User: What surface of this antitoxin does the nanobody cover?
Target: MKKIKGIEINPKIMFGKPVIAGTRIPVYLILDLLADGITRKEIIQDYYPSLTEEDVNAALKYGAKVIQNEEIKFVEKPEKSRIASL
Starting binder: QVQLVESGGGSVQAGGSLRLSCAASGSTSKIIISGWFRQAPGKEREGVAALLRKPGPAYYANSVKGRFTVSLDNAKNTVYLQMNSLKPEDTALYYCAADLNARQISDSIDEFDYWGQGTQVTVSA

Co-folded model of the target and the binder:
Amino acid sequence: MKKIKGIEINPKIMFGKPVIAGTRIPVYLILDLLADGITRKEIIQDYYPSLTEEDVNAALKYGAKVIQNEEIKFVEKPEKSRIASL
Amino acid sequence: QVQLVESGGGSVQAGGSLRLSCAASGSTSKIIISGWFRQAPGKEREGVAALLRKPGPAYYANSVKGRFTVSLDNAKNTVYLQMNSLKPEDTALYYCAADLNARQISDSIDEFDYWGQGTQVTVSA
């Protein structure tokens, strides 16, 4: 299990999706909300009151680290099935 | 305060379908996560599906993915679990649950704030 500050990955929590530590809120959802123009303040006030500004920052840092360490694959005619990539 | 009432359980042969309903009343606008759990005799209660009410994505246990679908009717304050291609292994007491803060109180996924009484689903071979 990889550990990143403020992030938890536990098979018993939200089916193993990365979440903000101490919560059941998936990290990618916070990133999607920010990308849709929802502000940090709105996320905390209107969506997930249990989050702090540090939690939102942790989600961003997690996304950045994942992208920094990921292999990017480009496919011209992607298959429709969920086949594991090489 | 939130009250949850399940319905729609019953007996069905393998391969059949059932639709469970979870009617919520009270402070339903405060619900952040709606969940479905199940417990078979002699086994621990396990998560089946979770629905984040805002903005609305759903999550499933691997054992039911592709067969079960959770959905919400906001007008009726009712969460549904559509169960298709049912197997004898799906036999269990099914509970709906609601979580108002999405915080972990313990290491268990079943620490939601409010729970229904459960509805029995029995799948015969």
């Amino acid at each position: 299990m990889k550990k990143i500050k403020g992030i938890e990955i536990n098979p018993k929590i939200m089916f193993g999706k990365p979440v903000i530590a101490g919560t059941r809120i998936p990290v990618y959802l916070i990133l999607d909300l920010l990308a849709d123009g929802i502000t940090r303040k709105e996320i905390i006030q209107d969506y997930y009151p249990s989050l702090t500004e540090e939690d939102v920052n942790a989600a961003l840092k997690y996304g950045a680290k994942v992208i920094q360490n990921e292999e990017i694959k480009f496919v011209e005619k992607p298959e429709k099935s969920r086949i594991a990539s090489l | 305060q939130v009250q949850l009432v399940e319905s729609g359980g019953g007996s069905v042969q393998a391969g059949g379908s059932l639709r469970l309903s979870c009617a919520a009343s009270g402070s339903t606008s405060k619900i952040i996560i709606s969940g479905w759990f199940r417990q078979a005799p002699g086994k621990e209660r396990e998560g089946v599906a979770a629905l984040l009410r805002k903005p609305g994505p759903a999550y499933y246990a691997n054992s039911v993915k592709g067969r079960f679908t959770v959905s919400l009717d906001n007008a009726k304050n009712t969460v549904y679990l559509q169960m298709n291609s049912l197997k004898p292994e799906d036999t269990a007491l099914y509970y709906c649950a609601a979580d108002l803060n999405a915080r972990q109180i313990s290491d268990s996924i079943d620490e939601f704030d409010y729970w229904g009484q459960g509805t029995q689903v029995t799948v015969s071979a």

Expert: Mostly loops, including target I13 to F15, G22 to P26 and Y48 to S50, plus helical residues such as Y28, L29 and Y47. Numbering is sequential along each chain, with no antibody scheme. All structures and binding effects here are computed, not measured, and may be mistaken. Each design is compared with the template, the best so far, initially the starting binder.

User: True or false: with Q104L in CDR3, predicted binding falls below the template's.

Expert: False; it is about equal. Leucine loses glutamine's hydrogen bonds to target E8 and the T23 backbone, keeps the backbone bond to G22, and adds packing on R24. These changes may offset each other. The template stays.

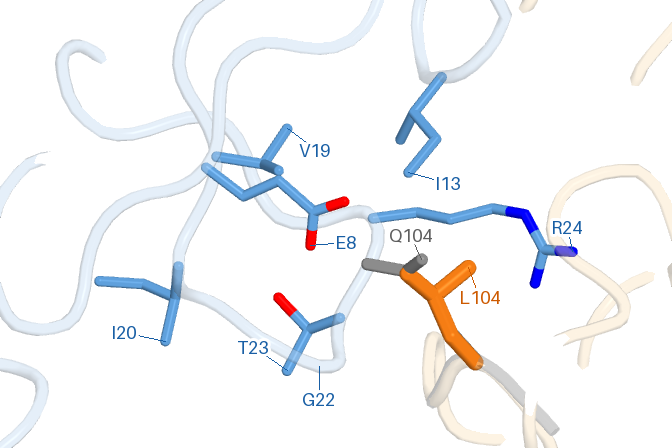
Q104L near target E8, I13 and R24, with the old side chain gray, the new one orange and target residues blue. In every panel, a dashed line is a polar contact in that particular model; the discussion ignores those that don't recur across predictions.

User: Does P55M+D99Y+R103T weaken or strengthen the grip?

Expert: It is predicted to weaken it and is dropped. In the template, binder P55 rests on target L29, L33 and Y47, binder D99 forms a salt bridge with target R24, and binder R103 bonds to target R24 and S50. The variant has no reliable pose, and no single mutation can be blamed.

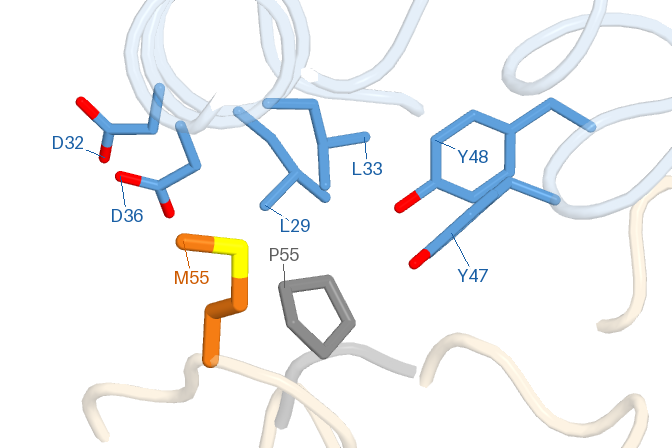
P55M near target L29, L33 and Y47.

User: Does I32E in CDR1 improve or worsen binding?

Expert: It worsens predicted binding, so the template stays. Isoleucine lies against target Y48. With glutamate, no dependable pose emerges, leaving the cause uncertain.

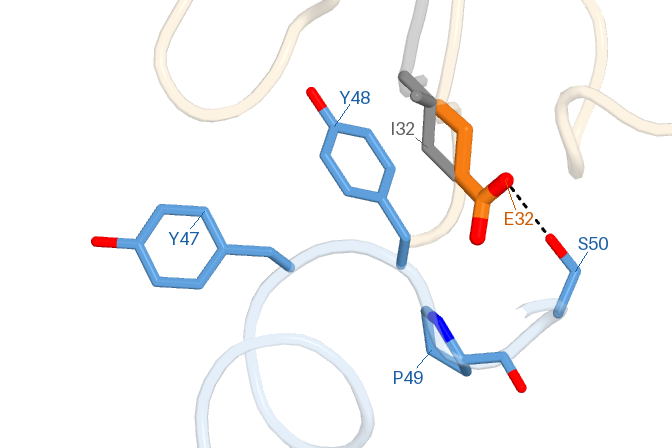
I32E near target Y47, Y48 and P49.

User: Is L52G in CDR2 worth synthesizing for tighter binding?

Expert: No, it is expected to bind worse and is discarded. Leucine sits against target P26 and Y48. Glycine probably leaves a hydrophobic gap and loosens the loop, though there is no trustworthy pose to confirm that.

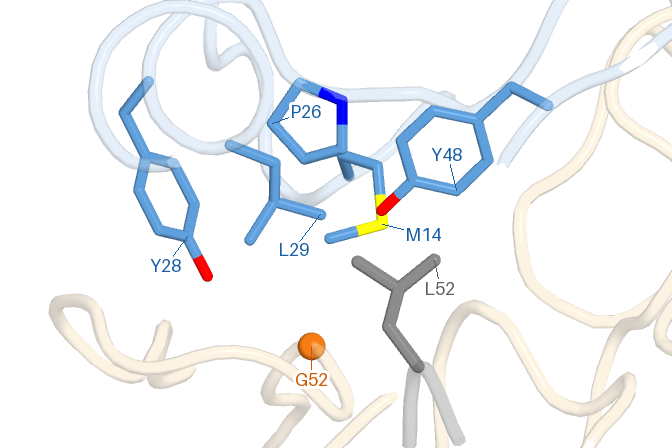
L52G near target P26 and Y48.

User: Rank Y59L in CDR2 against the template: which binds more strongly?

Expert: Neither; the predictions look equivalent, and the template stays. Leucine still touches target M14, F15, K17 and Y28 but gives up tyrosine's P26 contact and hydrogen bond to Y28. Binder K54 also releases target D46 and Y47. The remaining packing apparently suffices.

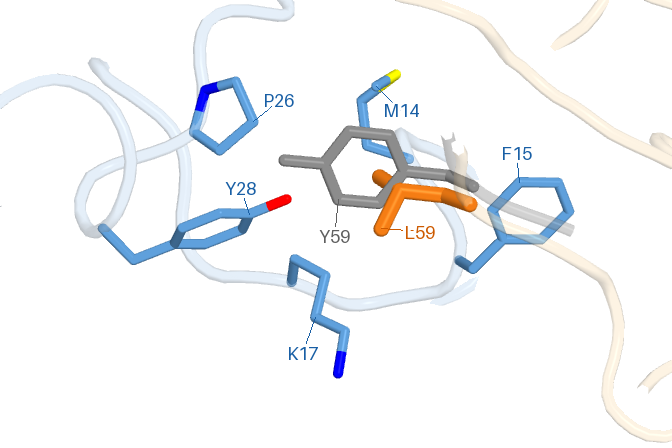
Y59L near target M14, F15 and Y28.

User: Does Q104Y make the binder stickier?

Expert: Yes, it is predicted to be stickier and becomes the template. Tyrosine loses the hydrogen bond to the target's T23 backbone but keeps those to E8 and G22, and adds packing on R24. Binder R103 also settles against target T23. A broad ring with a polar tip plausibly combines what leucine and glutamine each offer.

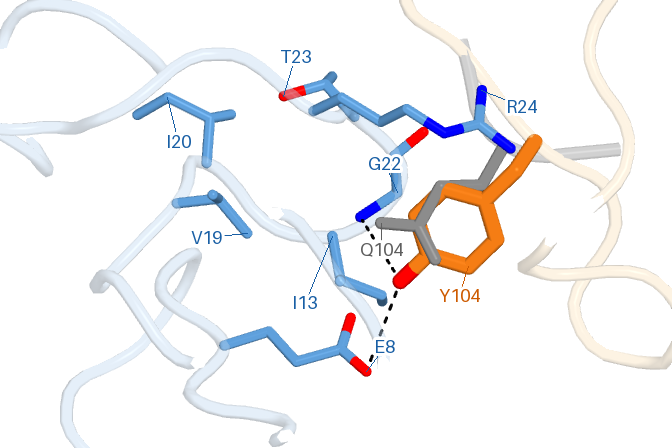
Q104Y near target E8, G22 and R24.

User: True or false: with A102Q in CDR3, the binder no longer matches the template.

Expert: False; modelled binding is similar, and the template stays. Alanine's backbone bond to target R24 and packing on I25 vanish, and glutamine only grazes G22. Binder Y104 loses target E8, but new hydrogen bonds from binder N101 to target S50 and binder R103 to the target's A21 backbone may compensate.

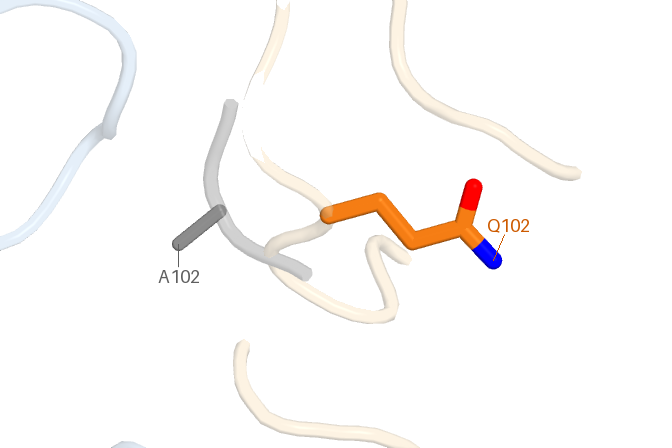
A102Q, with the old binder overlaid on the new pose.

User: Does I32Y+R103Q+Y104Q weaken or strengthen the grip?

Expert: The predicted grip is far weaker, so the design is dropped. It alters the residues touching target Y48, S50 and the G22 to R24 stretch, and yields no credible pose. Reverting binder Y104 probably costs something, but the individual shares are unknown.

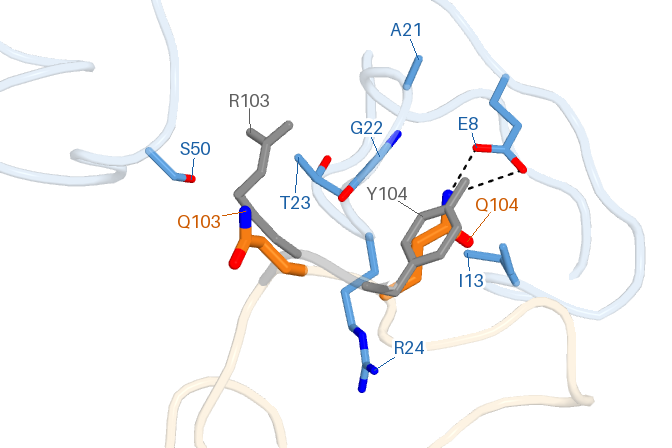
Y104Q and R103Q near target E8, R24 and S50.

User: Does A50L in CDR2 improve or worsen binding?

Expert: It improves predicted binding and joins Q104Y in the template. Alanine touches only target M14, while leucine also reaches F15. The longer nonpolar side chain probably covers this greasy patch more fully.

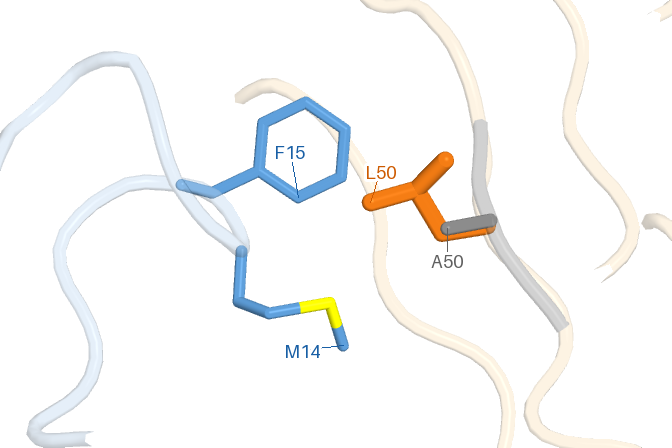
A50L near target M14 and F15.

User: Is P57S+S108E+F112W worth synthesizing?

Expert: Probably not; computed binding is essentially unchanged, so the template stays. Serine only brushes target L29, where proline packed. Glutamate loses the old serine's faint touch on target R24, while tryptophan lies against R24 as phenylalanine did. Elsewhere, binder I33 gains target M14 and binder R103 loses its bond to target R24.

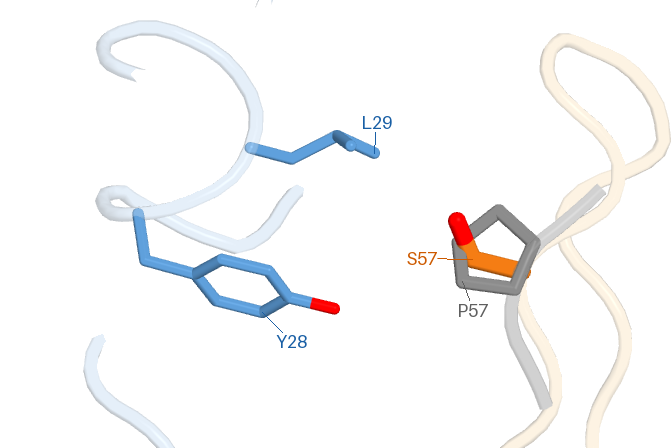
P57S near target Y28 and L29.

User: Rank A102Y against the template.

Expert: The template is predicted to bind far more strongly and stays. Tyrosine keeps alanine's contacts, adds packing on target T23, Y48 and L51, and hydrogen-bonds to Y48 and S50. However, binder L52 loses target L29 and Y48, and binder R103 loses its bond to target R24. The ring may displace its neighbors, so added contacts need not mean a better fit.

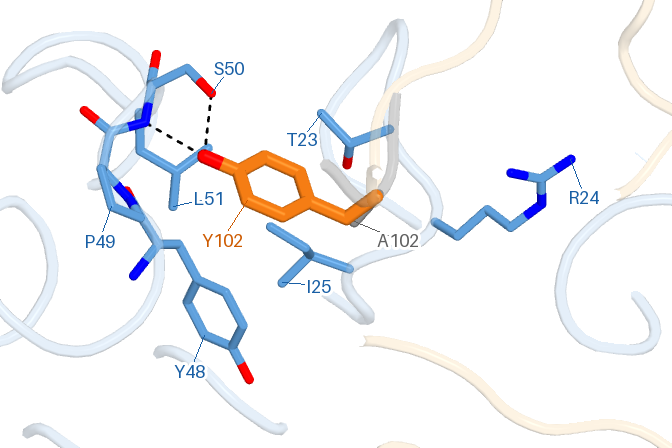
A102Y near target I25, Y48 and S50.

User: Does S108G in CDR3 make the binder stickier?

Expert: No, it is about equally sticky in the prediction and is not kept. Serine skims target R24, and glycine skims I13 and R24. Binder I109 and E111 lose backbone bonds to target R24, and the contacts do not explain why that costs so little.

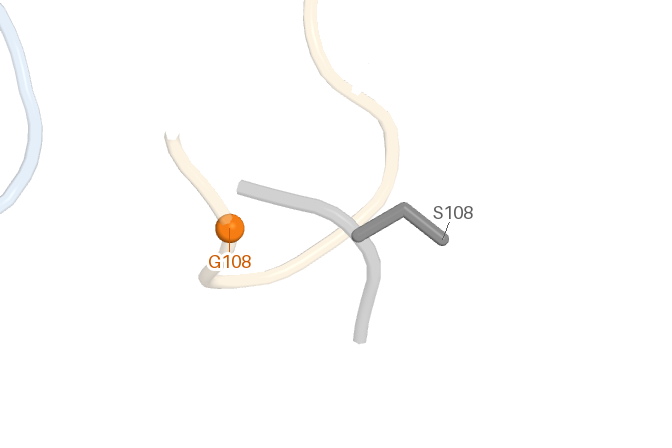
S108G in the binder's CDR3.

User: True or false: with P57K+I105T+I109F, the binder falls behind the template.

Expert: False; it is predicted to bind better, and all three mutations enter the template. Lysine only grazes target Y28 and L29, and neither residue at binder position 105 makes steady contact. Phenylalanine retains isoleucine's packing on target K12 and I13 and backbone bond to R24, while binder R103 loses its R24 bond. The ring might fit more snugly, but the contacts do not explain the gain, and no mutation is isolated.

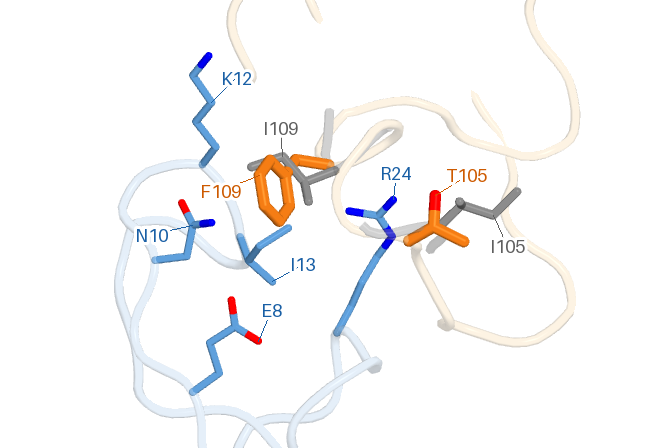
I109F and I105T, with target K12, I13 and R24.

User: Does Y59V+D99E+F112M weaken or strengthen the grip?

Expert: It weakens the modelled grip and is set aside. Valine keeps target M14, F15 and K17 but loses P26 and Y28. Glutamate preserves the salt bridge to target R24, and methionine still packs there, though binder Y104 no longer does. Thinner packing could be responsible, but the mutations cannot be separated.

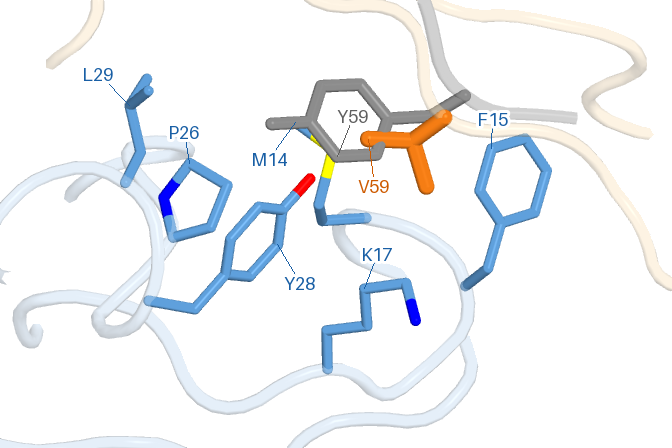
Y59V near target F15, P26 and Y28.

User: On the current template, does I32E improve or worsen binding?

Expert: Neither; the prediction is neutral, and the template stays. Isoleucine's packing on target Y48 gives way to glancing contacts with Y47, Y48 and P49. Binder P55 and K57 gain packing on the target's helices, while binder Y59 loses its hydrogen bond to target Y28. Since I32E scored worse in the starting binder's predictions, its effect seems to depend on the surrounding interface.

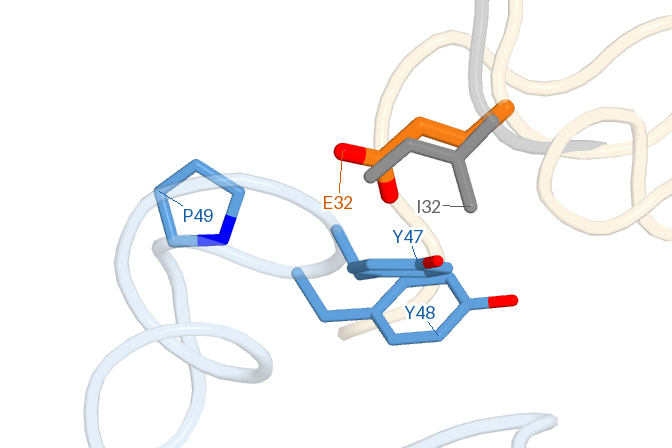
I32E near target Y47, Y48 and P49.

User: Is A102P worth synthesizing?

Expert: No, it is expected to bind worse and is dropped. Proline keeps alanine's backbone bond to target R24 and packing on I25. Binder R103 gains a salt bridge with target D55, but binder K54 and N101 lose hydrogen bonds to target D46 and S50, respectively. The rigid ring may distort the loop.

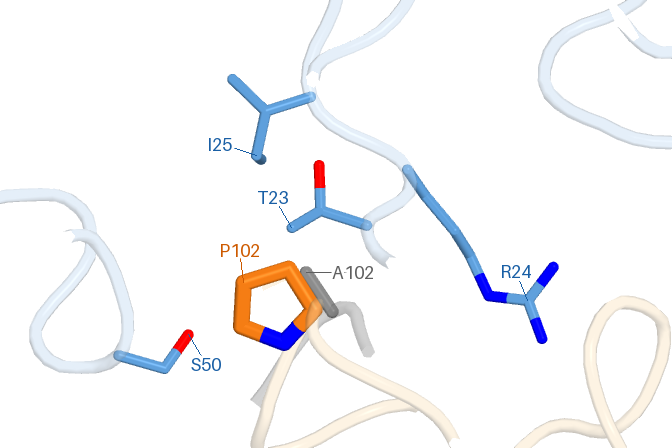
A102P near target R24, I25 and S50.

User: Rank L50R against the template.

Expert: The template is far stronger in the prediction and stays. Arginine touches target M14 and F15 as leucine does, but presumably pays for placing a charge against a nonpolar patch. Binder R103 regains its bond to target R24, while framework E44 loses its salt bridge with target K12.

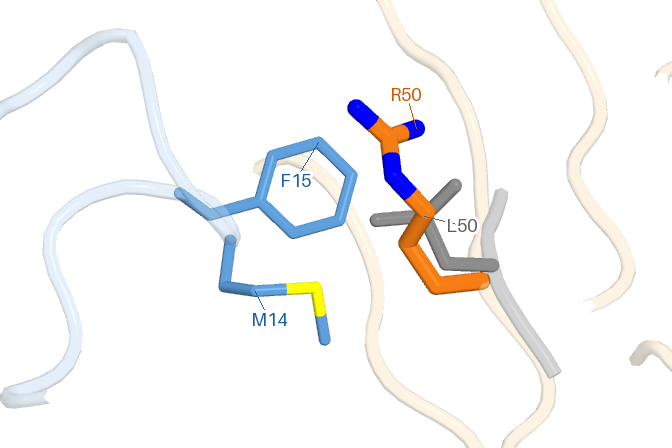
L50R near target M14 and F15.

User: Which design is best overall, and what does this target want?

Expert: The best carries A50L+P57K+Q104Y+I105T+I109F. Its predicted binding is far better than the starting binder's, with moderate confidence in the interface.
Final binder: QVQLVESGGGSVQAGGSLRLSCAASGSTSKIIISGWFRQAPGKEREGVALLLRKPGKAYYANSVKGRFTVSLDNAKNTVYLQMNSLKPEDTALYYCAADLNARYTSDSFDEFDYWGQGTQVTVSA

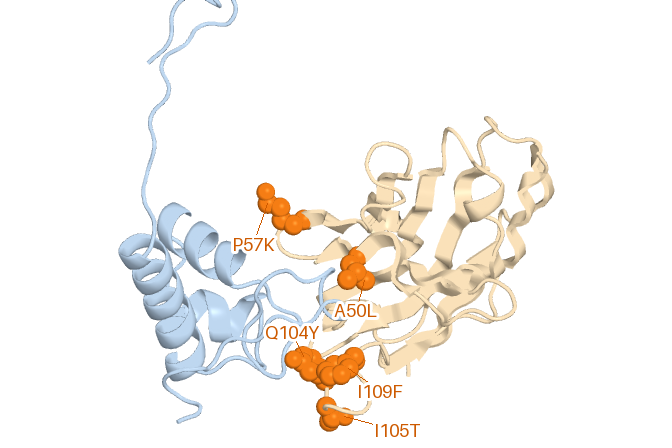
The final complex, with the target pale blue, the binder pale orange and the mutated side chains as orange spheres.

The predictions favor leucine at binder position 50 against target M14 and F15, and tyrosine at binder position 104, packing along target I13 and G22 to R24 while bonding to E8. They also favor keeping binder L52 against target P26 and Y48. Binder position 59 covers target M14, F15 and Y28 with either tyrosine or leucine.

In the models, target R24 is the hub, held by the binder's D99 salt bridge, F112 packing and CDR3 backbone bonds. Binder K57, T105 and F109 are supported only as a set, and isoleucine remains the safer choice at binder position 32. The predictions argue against arginine at binder position 50, glycine at 52, and tyrosine or proline at 102, where nothing tried beats alanine.